Sequence changes in a computed minibinder against a TlpA-family disulfide reductase

The target was a TlpA-family protein disulfide reductase from Salibacterium salarium; the sequence used may represent one domain of the full protein. Proteins of this family are thioredoxin-like and typically act on disulfide bonds. The binder was a helical minibinder of 86 residues. All structures and all outcomes described here were computed by a structure prediction model, and none was measured in the laboratory.

Target sequence: MPLKLKSEMPNIPDTQNWYNDRITKNDLIGEKPALVQFWSISCDLCKQAIPKVNKLCEELKDTITTLSVHMPRSAKDQDIEKVKKTAHKLGIKQPIFIDNNHHLTDAFQNEYVPTYFIFDKDGKLYYVQSGGGGIRLLRKKIHRVLWEQEN

Starting binder sequence: DEELRRFLEALLASANDARVAAGEAEIRELFGGDPEALADAIFYFRLIVESGDVDAAVRSFRRMRRALPDPRRFRRLYRRLRRLFR

The predicted pose of the binder on its target:
Amino acid sequence: MPLKLKSEMPNIPDTQNWYNDRITKNDLIGEKPALVQFWSISCDLCKQAIPKVNKLCEELKDTITTLSVHMPRSAKDQDIEKVKKTAHKLGIKQPIFIDNNHHLTDAFQNEYVPTYFIFDKDGKLYYVQSGGGGIRLLRKKIHRVLWEQEN
Amino acid sequence: DEELRRFLEALLASANDARVAAGEAEIRELFGGDPEALADAIFYFRLIVESGDVDAAVRSFRRMRRALPDPRRFRRLYRRLRRLFR
């Protein structure tokens, strides 16, 4: 089981394991809900979903903050150049933490990819979705947390 | 698996450069004929050794068991690591 609902967002390391951009925990907390995406270059389901996630992130760019985490599932998945190349081809624009040592994987207690974590503006875990739930349900939960923040 | 947890607790408590190197040598001996399996075994062993707590180590150990292609060879590795990190 990943993090329990209402758990505080894990600390995000200040390291050199980034692509596209860097982001801190403070960037993810305070103003907006955060969406954290776990994926792997060896995950076909992830790669099929990513174009739709990209579109969701663009549509919501002013209302949520986003982080992408690459979670290796094999030694081959640790190839940083292949991760960057694949991320570029898939059009991923979010900051990508390349989690070759499973630091965030273990802090989030993440088991599977794809997995999506939604945190409210206060950095408390609101919702977790693994695998085949699809983008429609993810979108619904993001809109729900945005509504709850204002009401 | 209480036995697995006790092993991983001992591993995390006793790991040092010499024991880690010895563990990698055992992996090389058992998996050296299969470069892909060797690389995956080393990858997961390092994740296990560097785990911040036993629950993380258990998760990585289970992933390692599932990822490696030969259950007999994995059982031999497990027994050797148990002796090494006693």

The site on the target combined two short helical stretches with the loops beside them. The first region ran from Pro72 to Gln78, the second comprised Asn100, Asn101 and His102, and the third extended from Thr105 to Tyr112. The surface was chemically mixed: Lys76 carried a positive charge, Asp106 and Glu111 carried negative charges, and nonpolar and uncharged polar groups lay between them.

The starting binder, which served as the first template, addressed this site with its third and fourth helices. On helix 3, Glu36 formed a salt bridge with target Lys76, Asp40 hydrogen-bonded to the backbone of target Ala75, and Tyr44 hydrogen-bonded to the backbone of target Arg73. Phe43 packed against target Pro72, Ser74, Ala75 and Gln78, while Leu47 rested on target Asn101 and His102. On helix 4, Ala56 touched target Asp106, Arg59 lay against target Gln109 and Glu111, and Arg63 hydrogen-bonded to the backbone of target Asn110.

1. When the mutation Phe43Leu was introduced into the template, binding to the target was predicted to decline. Phe43, on helix 3 of the binder, had covered target Pro72, Ser74, Ala75 and Gln78. The model did not place the leucine variant reliably at the site, so its replacement contacts could not be read. Leucine is nonpolar but smaller than phenylalanine, and it probably filled this area less well. The template was kept.

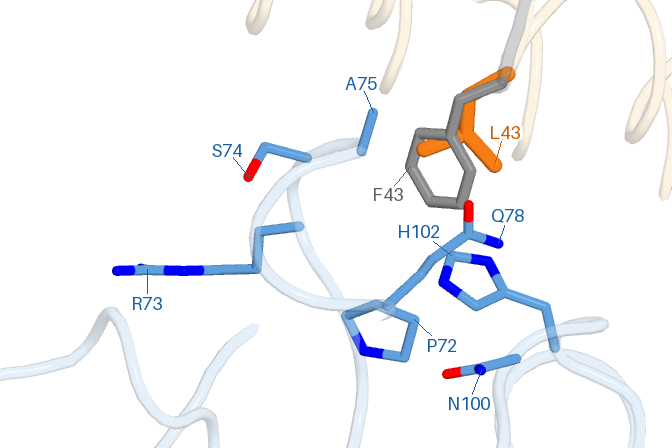
Phe43Leu in close-up, with the old side chain in gray, the new one in orange and target residues, including Pro72, Ser74, Ala75 and Gln78, in blue. Here and below, any dashes link polar atoms that lie close in one sampled model; the discussion ignores those that don't recur across predictions.

2. There was reason to expect that Tyr44Phe + Leu47Asp would make binding to the target far weaker. In the template, Tyr44 hydrogen-bonded to the backbone of target Arg73, and Leu47 packed on target Asn101 and His102. The variant lacked a trustworthy predicted pose. Phenylalanine has no hydroxyl group with which to keep the hydrogen bond, and aspartate put a charge where a nonpolar side chain had packed; either loss may have contributed, and the two were not separated. The template remained unchanged.

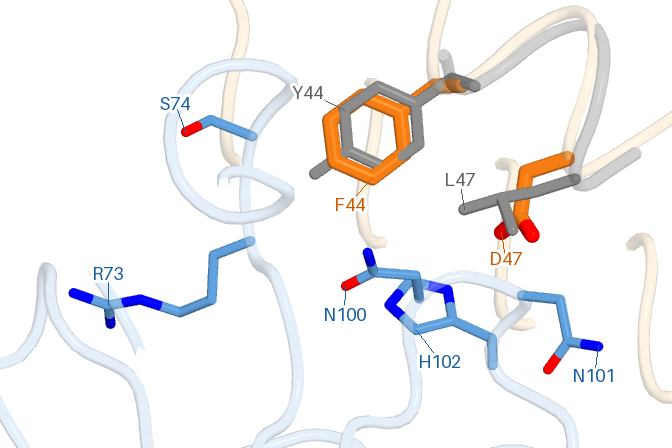
Tyr44Phe and Leu47Asp in close-up, with target Arg73, Asn101 and His102 among the residues drawn.

3. Assuming the binder acquired Phe43Leu + Ala56Val, its complex with the target was predicted to be less stable. Phe43 had supplied the packing on target Pro72, Ser74, Ala75 and Gln78, and Ala56, on helix 4, had touched target Asp106. Neither new side chain could be assigned contacts with confidence. Phe43Leu alone had already been predicted to weaken binding, so the smaller side chain may account for the decline, and no separate effect of valine could be established. The variant was set aside.

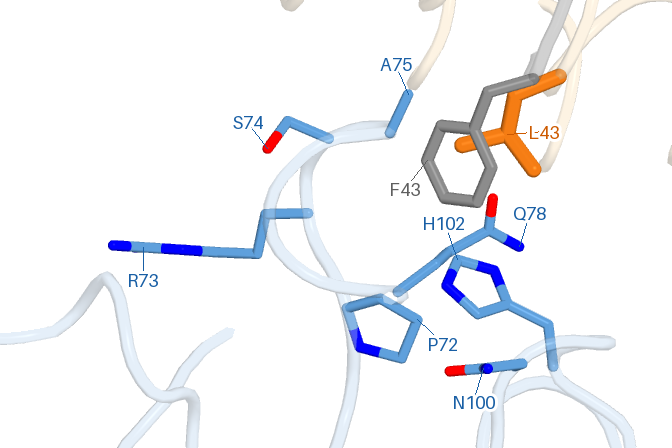
Phe43Leu in close-up from the variant that also carried Ala56Val, with target Pro72, Ser74, Ala75 and Gln78 among the residues drawn.

4. When Ala39Met + Phe43Leu was introduced into the template, binding to the target was predicted to decline sharply. Ala39 sat on helix 3 with only marginal contact to target Ala75, whereas Phe43 was a main packing residue. The variant gave no dependable pose. The predicted loss was larger than with Phe43Leu alone, which suggested that the bulk of methionine at position 39 was poorly accommodated. The template was retained.

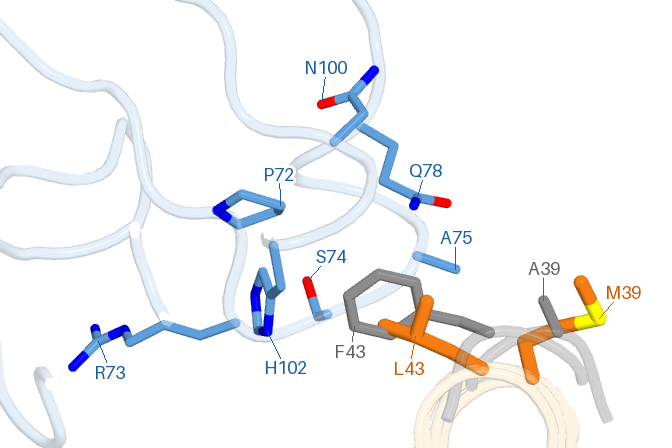
Ala39Met and Phe43Leu in close-up, with target Pro72, Ser74, Ala75 and Gln78 among the residues drawn.

5. There was reason to expect that Glu36Tyr + Arg59Gln would make binding to the target much weaker. Glu36 had packed on target Lys76 and formed a salt bridge with it, and Arg59 had packed on target Gln109 and Glu111. The variant could not be positioned with confidence. Both mutations removed a charge, and tyrosine could not have maintained the salt bridge to the lysine, which may explain part of the loss. The contribution of each mutation stayed unresolved, and the template was unchanged.

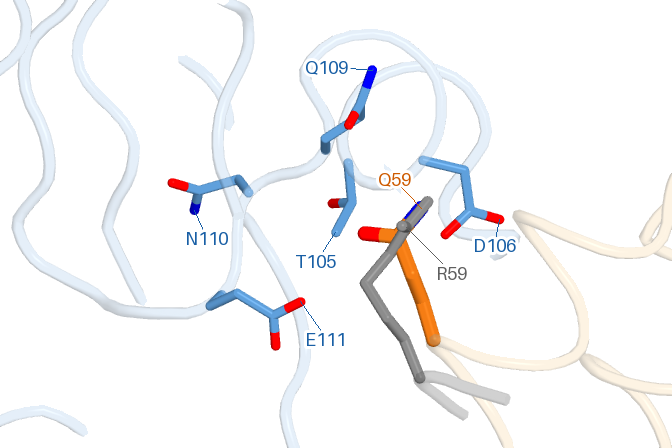
Arg59Gln in close-up, with target Thr105, Asp106, Gln109, Asn110 and Glu111 drawn.

6. Assuming the binder acquired Phe43Thr + Arg59Asn, the complex was predicted to be far less stable. The template's Phe43 packed on target Pro72, Ser74, Ala75 and Gln78, and its Arg59 on target Gln109 and Glu111. No reliable interface was predicted for the variant. Threonine is small and partly polar, and asparagine is shorter than arginine and uncharged, so both regions probably lost contact area. The mutations were not tested apart, and neither was carried forward.

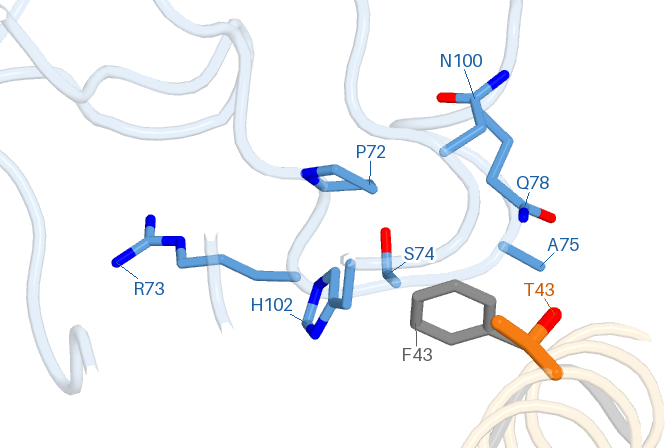
Phe43Thr in close-up, with the variant laid onto the template's pose and target Pro72, Ser74, Ala75 and Gln78 among the residues drawn.

7. When Glu36Asp + Leu47Gly was introduced into the template, binding to the target was predicted to fall steeply. Glu36 had bridged to target Lys76, and Leu47 had packed on target Asn101 and His102. The new contacts could not be determined. Aspartate preserved the negative charge on a shorter side chain, but glycine removed the nonpolar side chain entirely, which offers a plausible though unisolated reason. The template stood.

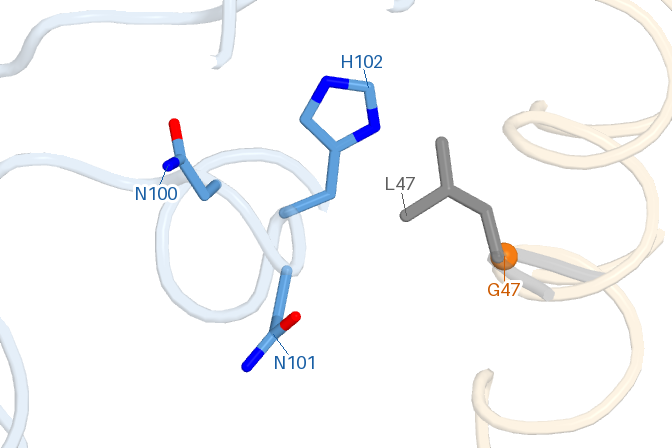
Leu47Gly in close-up, with target Asn100, Asn101 and His102 drawn.

8. There was reason to expect that Asp40Phe + Phe43Tyr + Ala56Met would make binding to the target far weaker. Asp40 had hydrogen-bonded to the backbone of target Ala75 and packed on target Ser74; Phe43 had packed nearby, and Ala56 had touched target Asp106. The variant had no credible pose. Phenylalanine at position 40 could not have made the side-chain hydrogen bond, a likely part of the cost, although the three mutations were confounded. None was accepted into the template.

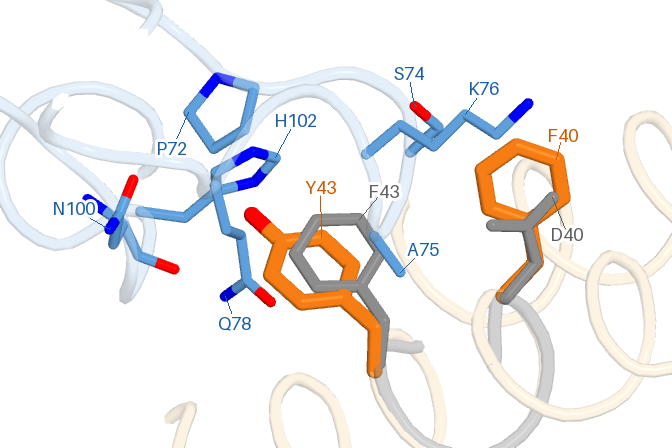
Asp40Phe and Phe43Tyr in close-up, with the variant laid onto the template's pose and target Pro72, Ser74, Ala75, Lys76 and Gln78 among the residues drawn.

9. Assuming the binder acquired Glu36Lys + Tyr44His + Arg63Val, the complex was predicted to be much less stable. Three polar contacts were at stake: the salt bridge from Glu36 to target Lys76, and the hydrogen bonds from Tyr44 and Arg63 to the backbones of target Arg73 and Asn110. The model offered no dependable placement. Lysine at position 36 would have set like charges against each other, a probable but not isolated contributor. The template was preserved.

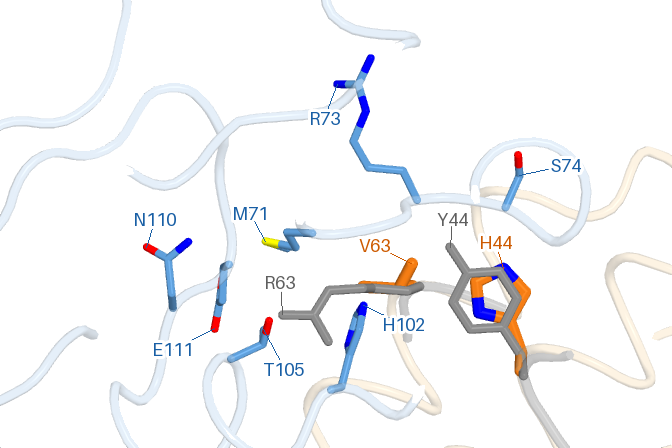
Tyr44His and Arg63Val in close-up, with target Arg73, His102, Asn110 and Glu111 among the residues drawn.

10. When Ala39Ile was introduced into the template, binding to the target was predicted to decline sharply. The small Ala39 had made only slight contact with target Ala75, and the variant was not confidently placed. With no other mutation present, the predicted loss belonged to this substitution. The larger isoleucine probably demanded room that was unavailable, in keeping with the poor result when methionine occupied the position. Alanine was kept.

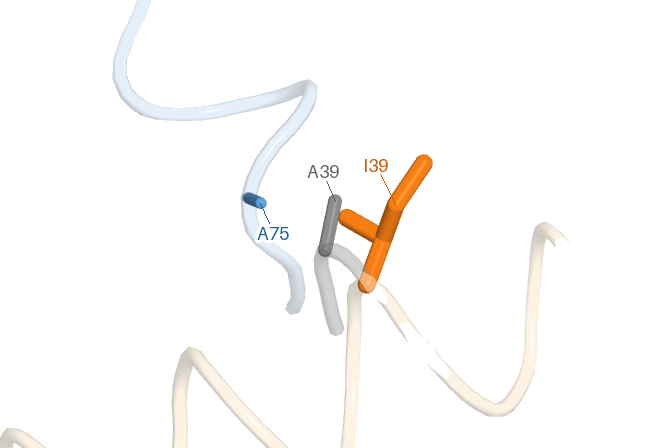
Ala39Ile in close-up, with target Ala75 drawn.

11. There was reason to expect that Ser51Ala would make binding to the target neither stronger nor weaker. Ser51 lay in a loop of the binder and made no steady contact with the target, and alanine made none either. Loss of the serine hydroxyl therefore removed no recognized interaction across the interface. As the variant offered no predicted gain, the template retained serine.

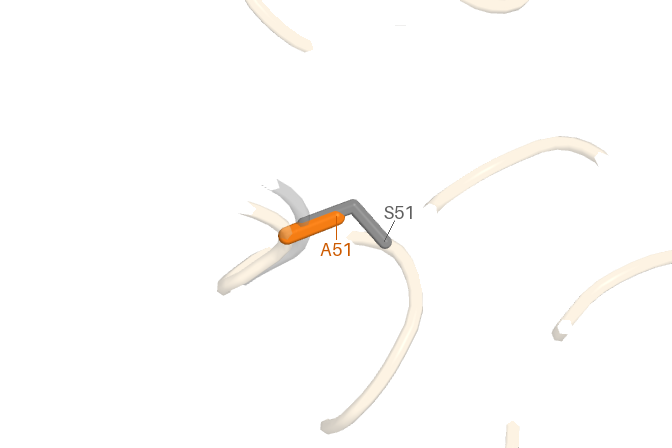
Ser51Ala in close-up, with no target residue near enough to be drawn.

12. Assuming the binder acquired Phe43Met, its complex with the target was predicted to be more stable. Methionine packed on the same four target residues as phenylalanine had: Pro72, Ser74, Ala75 and Gln78. Its long, flexible, nonpolar side chain may have suited this uneven patch better than the rigid aromatic ring, while reaching further than leucine. The contact list alone did not account for the gain. This variant became the new template, with Met43.

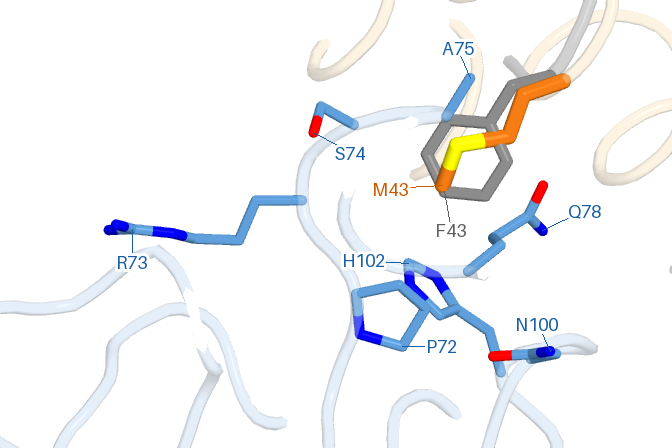
Phe43Met in close-up, with target Pro72, Ser74, Ala75 and Gln78 among the residues drawn.

13. When Leu47Arg + Ala56Thr + Arg73Leu was introduced into the template, binding to the target was predicted to decline. Arginine 47 still packed on target Asn101 and His102, and threonine 56 still touched target Asp106; binder residue 73, on helix 5, had no steady target contact before or after. Elsewhere, binder Arg59 gained packing on target Gln109 but lost its salt bridge and backbone hydrogen bond to target Asp106. That lost charge pairing plausibly contributed, though no single mutation could be blamed. The Met43 template was kept.

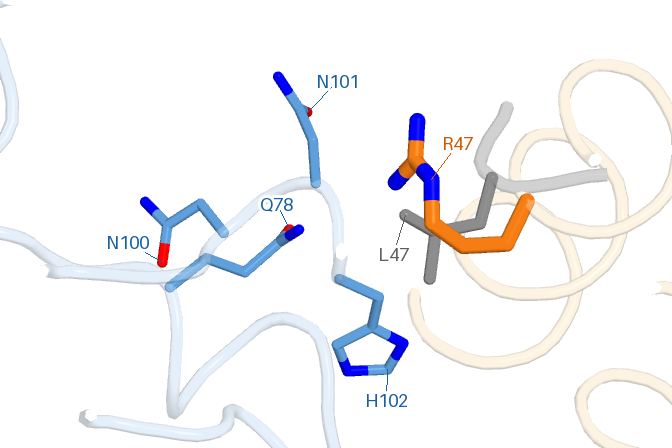
Leu47Arg in close-up, with target Gln78, Asn100, Asn101 and His102 drawn.

14. There was reason to expect that Leu47Ile + Ala56Ser would make binding to the target stronger. Isoleucine 47 maintained the packing on target Asn101 and His102, and Ser56 replaced alanine's packing on target Asp106 with a hydrogen bond to it. Arg59 gained packing on target Gln109 while losing its hydrogen bond to the backbone of Asp106. The new polar contact from serine may have helped, but the two mutations were not separated. Both were carried into the new template.

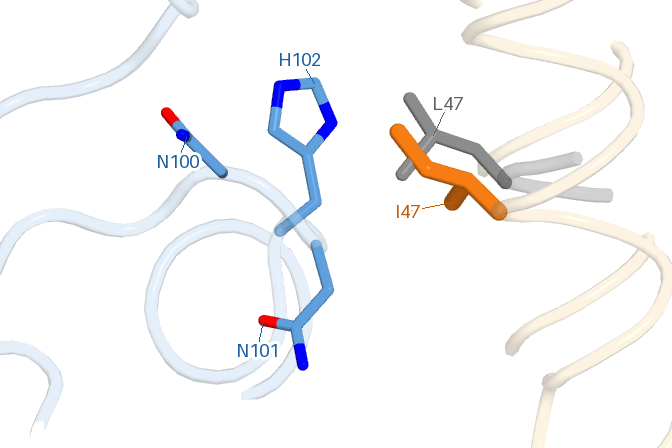
Leu47Ile in close-up, with target Asn100, Asn101 and His102 drawn.

15. Assuming the binder acquired Arg59Asp + Arg63Gln + Arg66Lys, the complex was predicted to be far less stable. In the template, Arg59 was salt-bridged to target Asp106, Arg63 to target Asp106 and Glu111, and Arg66 to target Glu111. The variant had no reliable pose. Aspartate at position 59 would have faced another negative charge, and glutamine at 63 could not form salt bridges; these changes probably hurt, although their shares were unknown. The three arginines were retained.

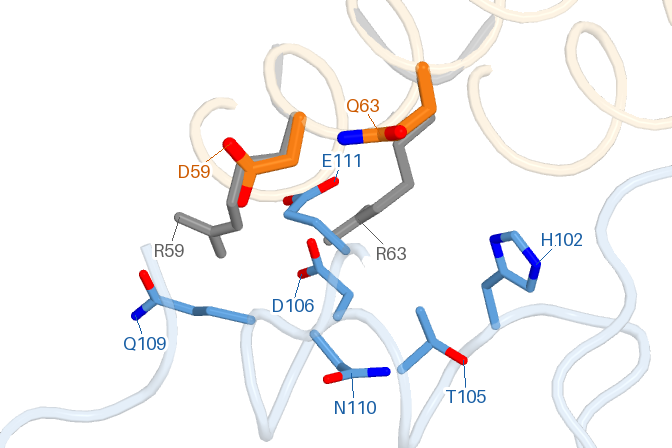
Arg59Asp and Arg63Gln in close-up, with the variant laid onto the template's pose and target Asp106, Gln109, Asn110 and Glu111 among the residues drawn.

16. When Glu9Arg + Glu29Arg + Ala37Gly was introduced into the template, binding to the target was predicted to improve. These positions lay on helices 1, 2 and 3 respectively, and none made steady contact with the target before or after mutation. The contacts therefore did not explain the gain, and it could not be assigned to any one substitution. All three mutations entered the new template.

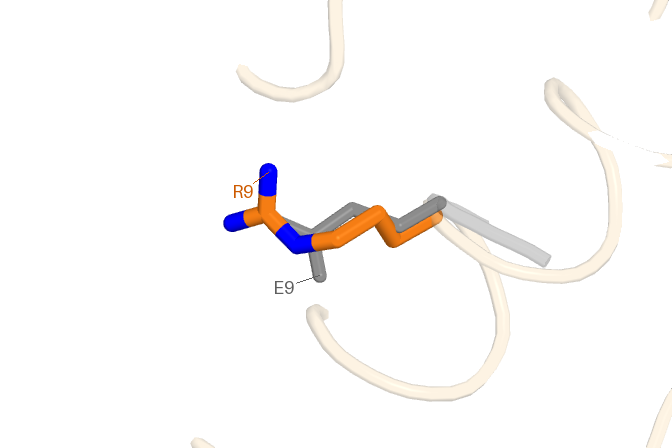
Glu9Arg in close-up, with no target residue near enough to be drawn.

17. There was reason to expect that Leu38Ala would leave binding to the target about as strong as before. Leu38 was on helix 3 but had no steady contact with the target, and the smaller alanine likewise had none. The unchanged prediction was consistent with a position outside the direct interface. Leucine remained in the template.

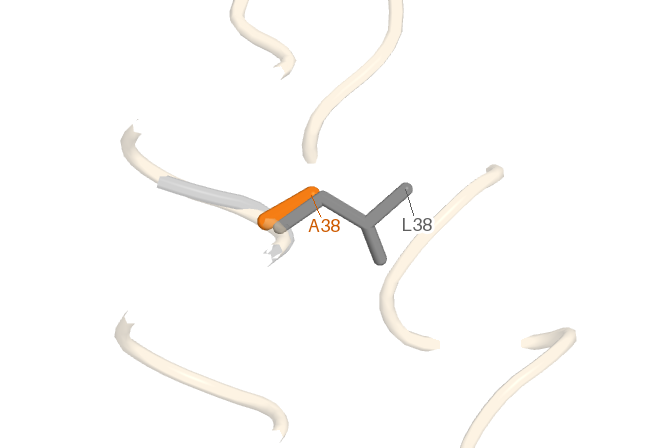
Leu38Ala in close-up, with no target residue near enough to be drawn.

18. Assuming the binder acquired Leu38Ala + Pro69Arg, the complex was predicted to be about as stable as before. Position 69 lay in a loop, and neither proline nor arginine there made steady contact with the target; position 38 was equally uninvolved. The added positive charge thus formed no recognized interaction with the target's acidic residues. The template was left as it stood.

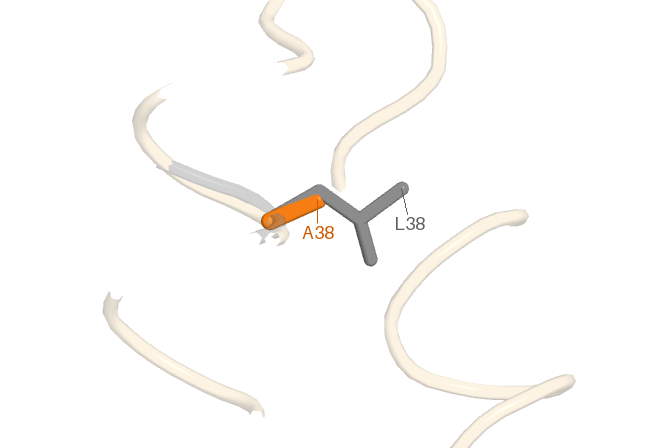
Leu38Ala in close-up from the variant that also carried Pro69Arg, with no target residue near enough to be drawn.

19. When Asp40Glu + Arg59Gln was introduced into the template, binding to the target was predicted to decline sharply. Asp40 had hydrogen-bonded to the backbone of target Ala75, and Arg59 had formed a salt bridge with target Asp106 and packed on target Gln109. The variant was not placed with confidence. Glutamine lacks the charge needed for the salt bridge, while glutamate kept its charge on a longer side chain; the first change offers the simpler explanation, but the pair was not separated. The template was retained.

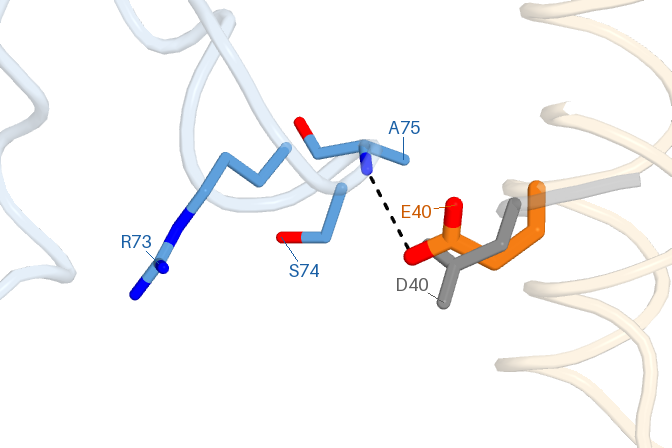
Asp40Glu in close-up, with target Arg73, Ser74 and Ala75 drawn.

The best design overall was therefore the template produced by Glu9Arg + Glu29Arg + Ala37Gly, which also carried Phe43Met, Leu47Ile and Ala56Ser. It was predicted to bind far better than the starting design, with a confidently modelled interface.

Final binder sequence: DEELRRFLRALLASANDARVAAGEAEIRRLFGGDPEGLADAIMYFRIIVESGDVDSAVRSFRRMRRALPDPRRFRRLYRRLRRLFR

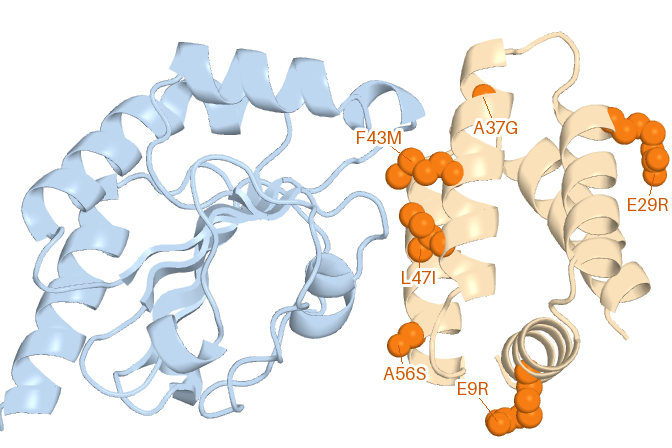
The whole final complex, with the target in pale blue, the binder in pale orange and the side chains that differ from the starting design shown as orange spheres.

Taken together, the predictions favored a binder that matched the target's charges at both ends of the site and packed closely between them. On helix 3, an acidic residue at position 36 suited target Lys76, and Asp40 and Tyr44 supplied hydrogen bonds to the target backbone. Replacements at these three positions accompanied large predicted losses, but always alongside other mutations, so their individual importance remained an inference.

Position 43 called for a long nonpolar side chain against target Pro72, Ser74 and Gln78. Methionine was favored over phenylalanine, and leucine was disfavored, each in a single-mutation comparison; threonine and tyrosine appeared only in weaker combinations. Position 47 favored isoleucine or leucine beside target Asn101 and His102, whereas aspartate, glycine and arginine all occurred in variants predicted to be worse. Position 39 needed to stay small, as isoleucine alone was strongly disfavored.

On helix 4, serine at position 56 could hydrogen-bond to target Asp106, though its benefit was not isolated from that of Ile47. Arginines at positions 59, 63 and 66 suited target Asp106 and Glu111, and the predictions advised against removing or reversing their charges, with the caveat that these changes were always tested in combination. Positions 38 and 51 tolerated alanine without predicted benefit. The gain from changing positions 9, 29 and 37 together showed that residues away from the interface could also matter, for reasons the contacts did not reveal.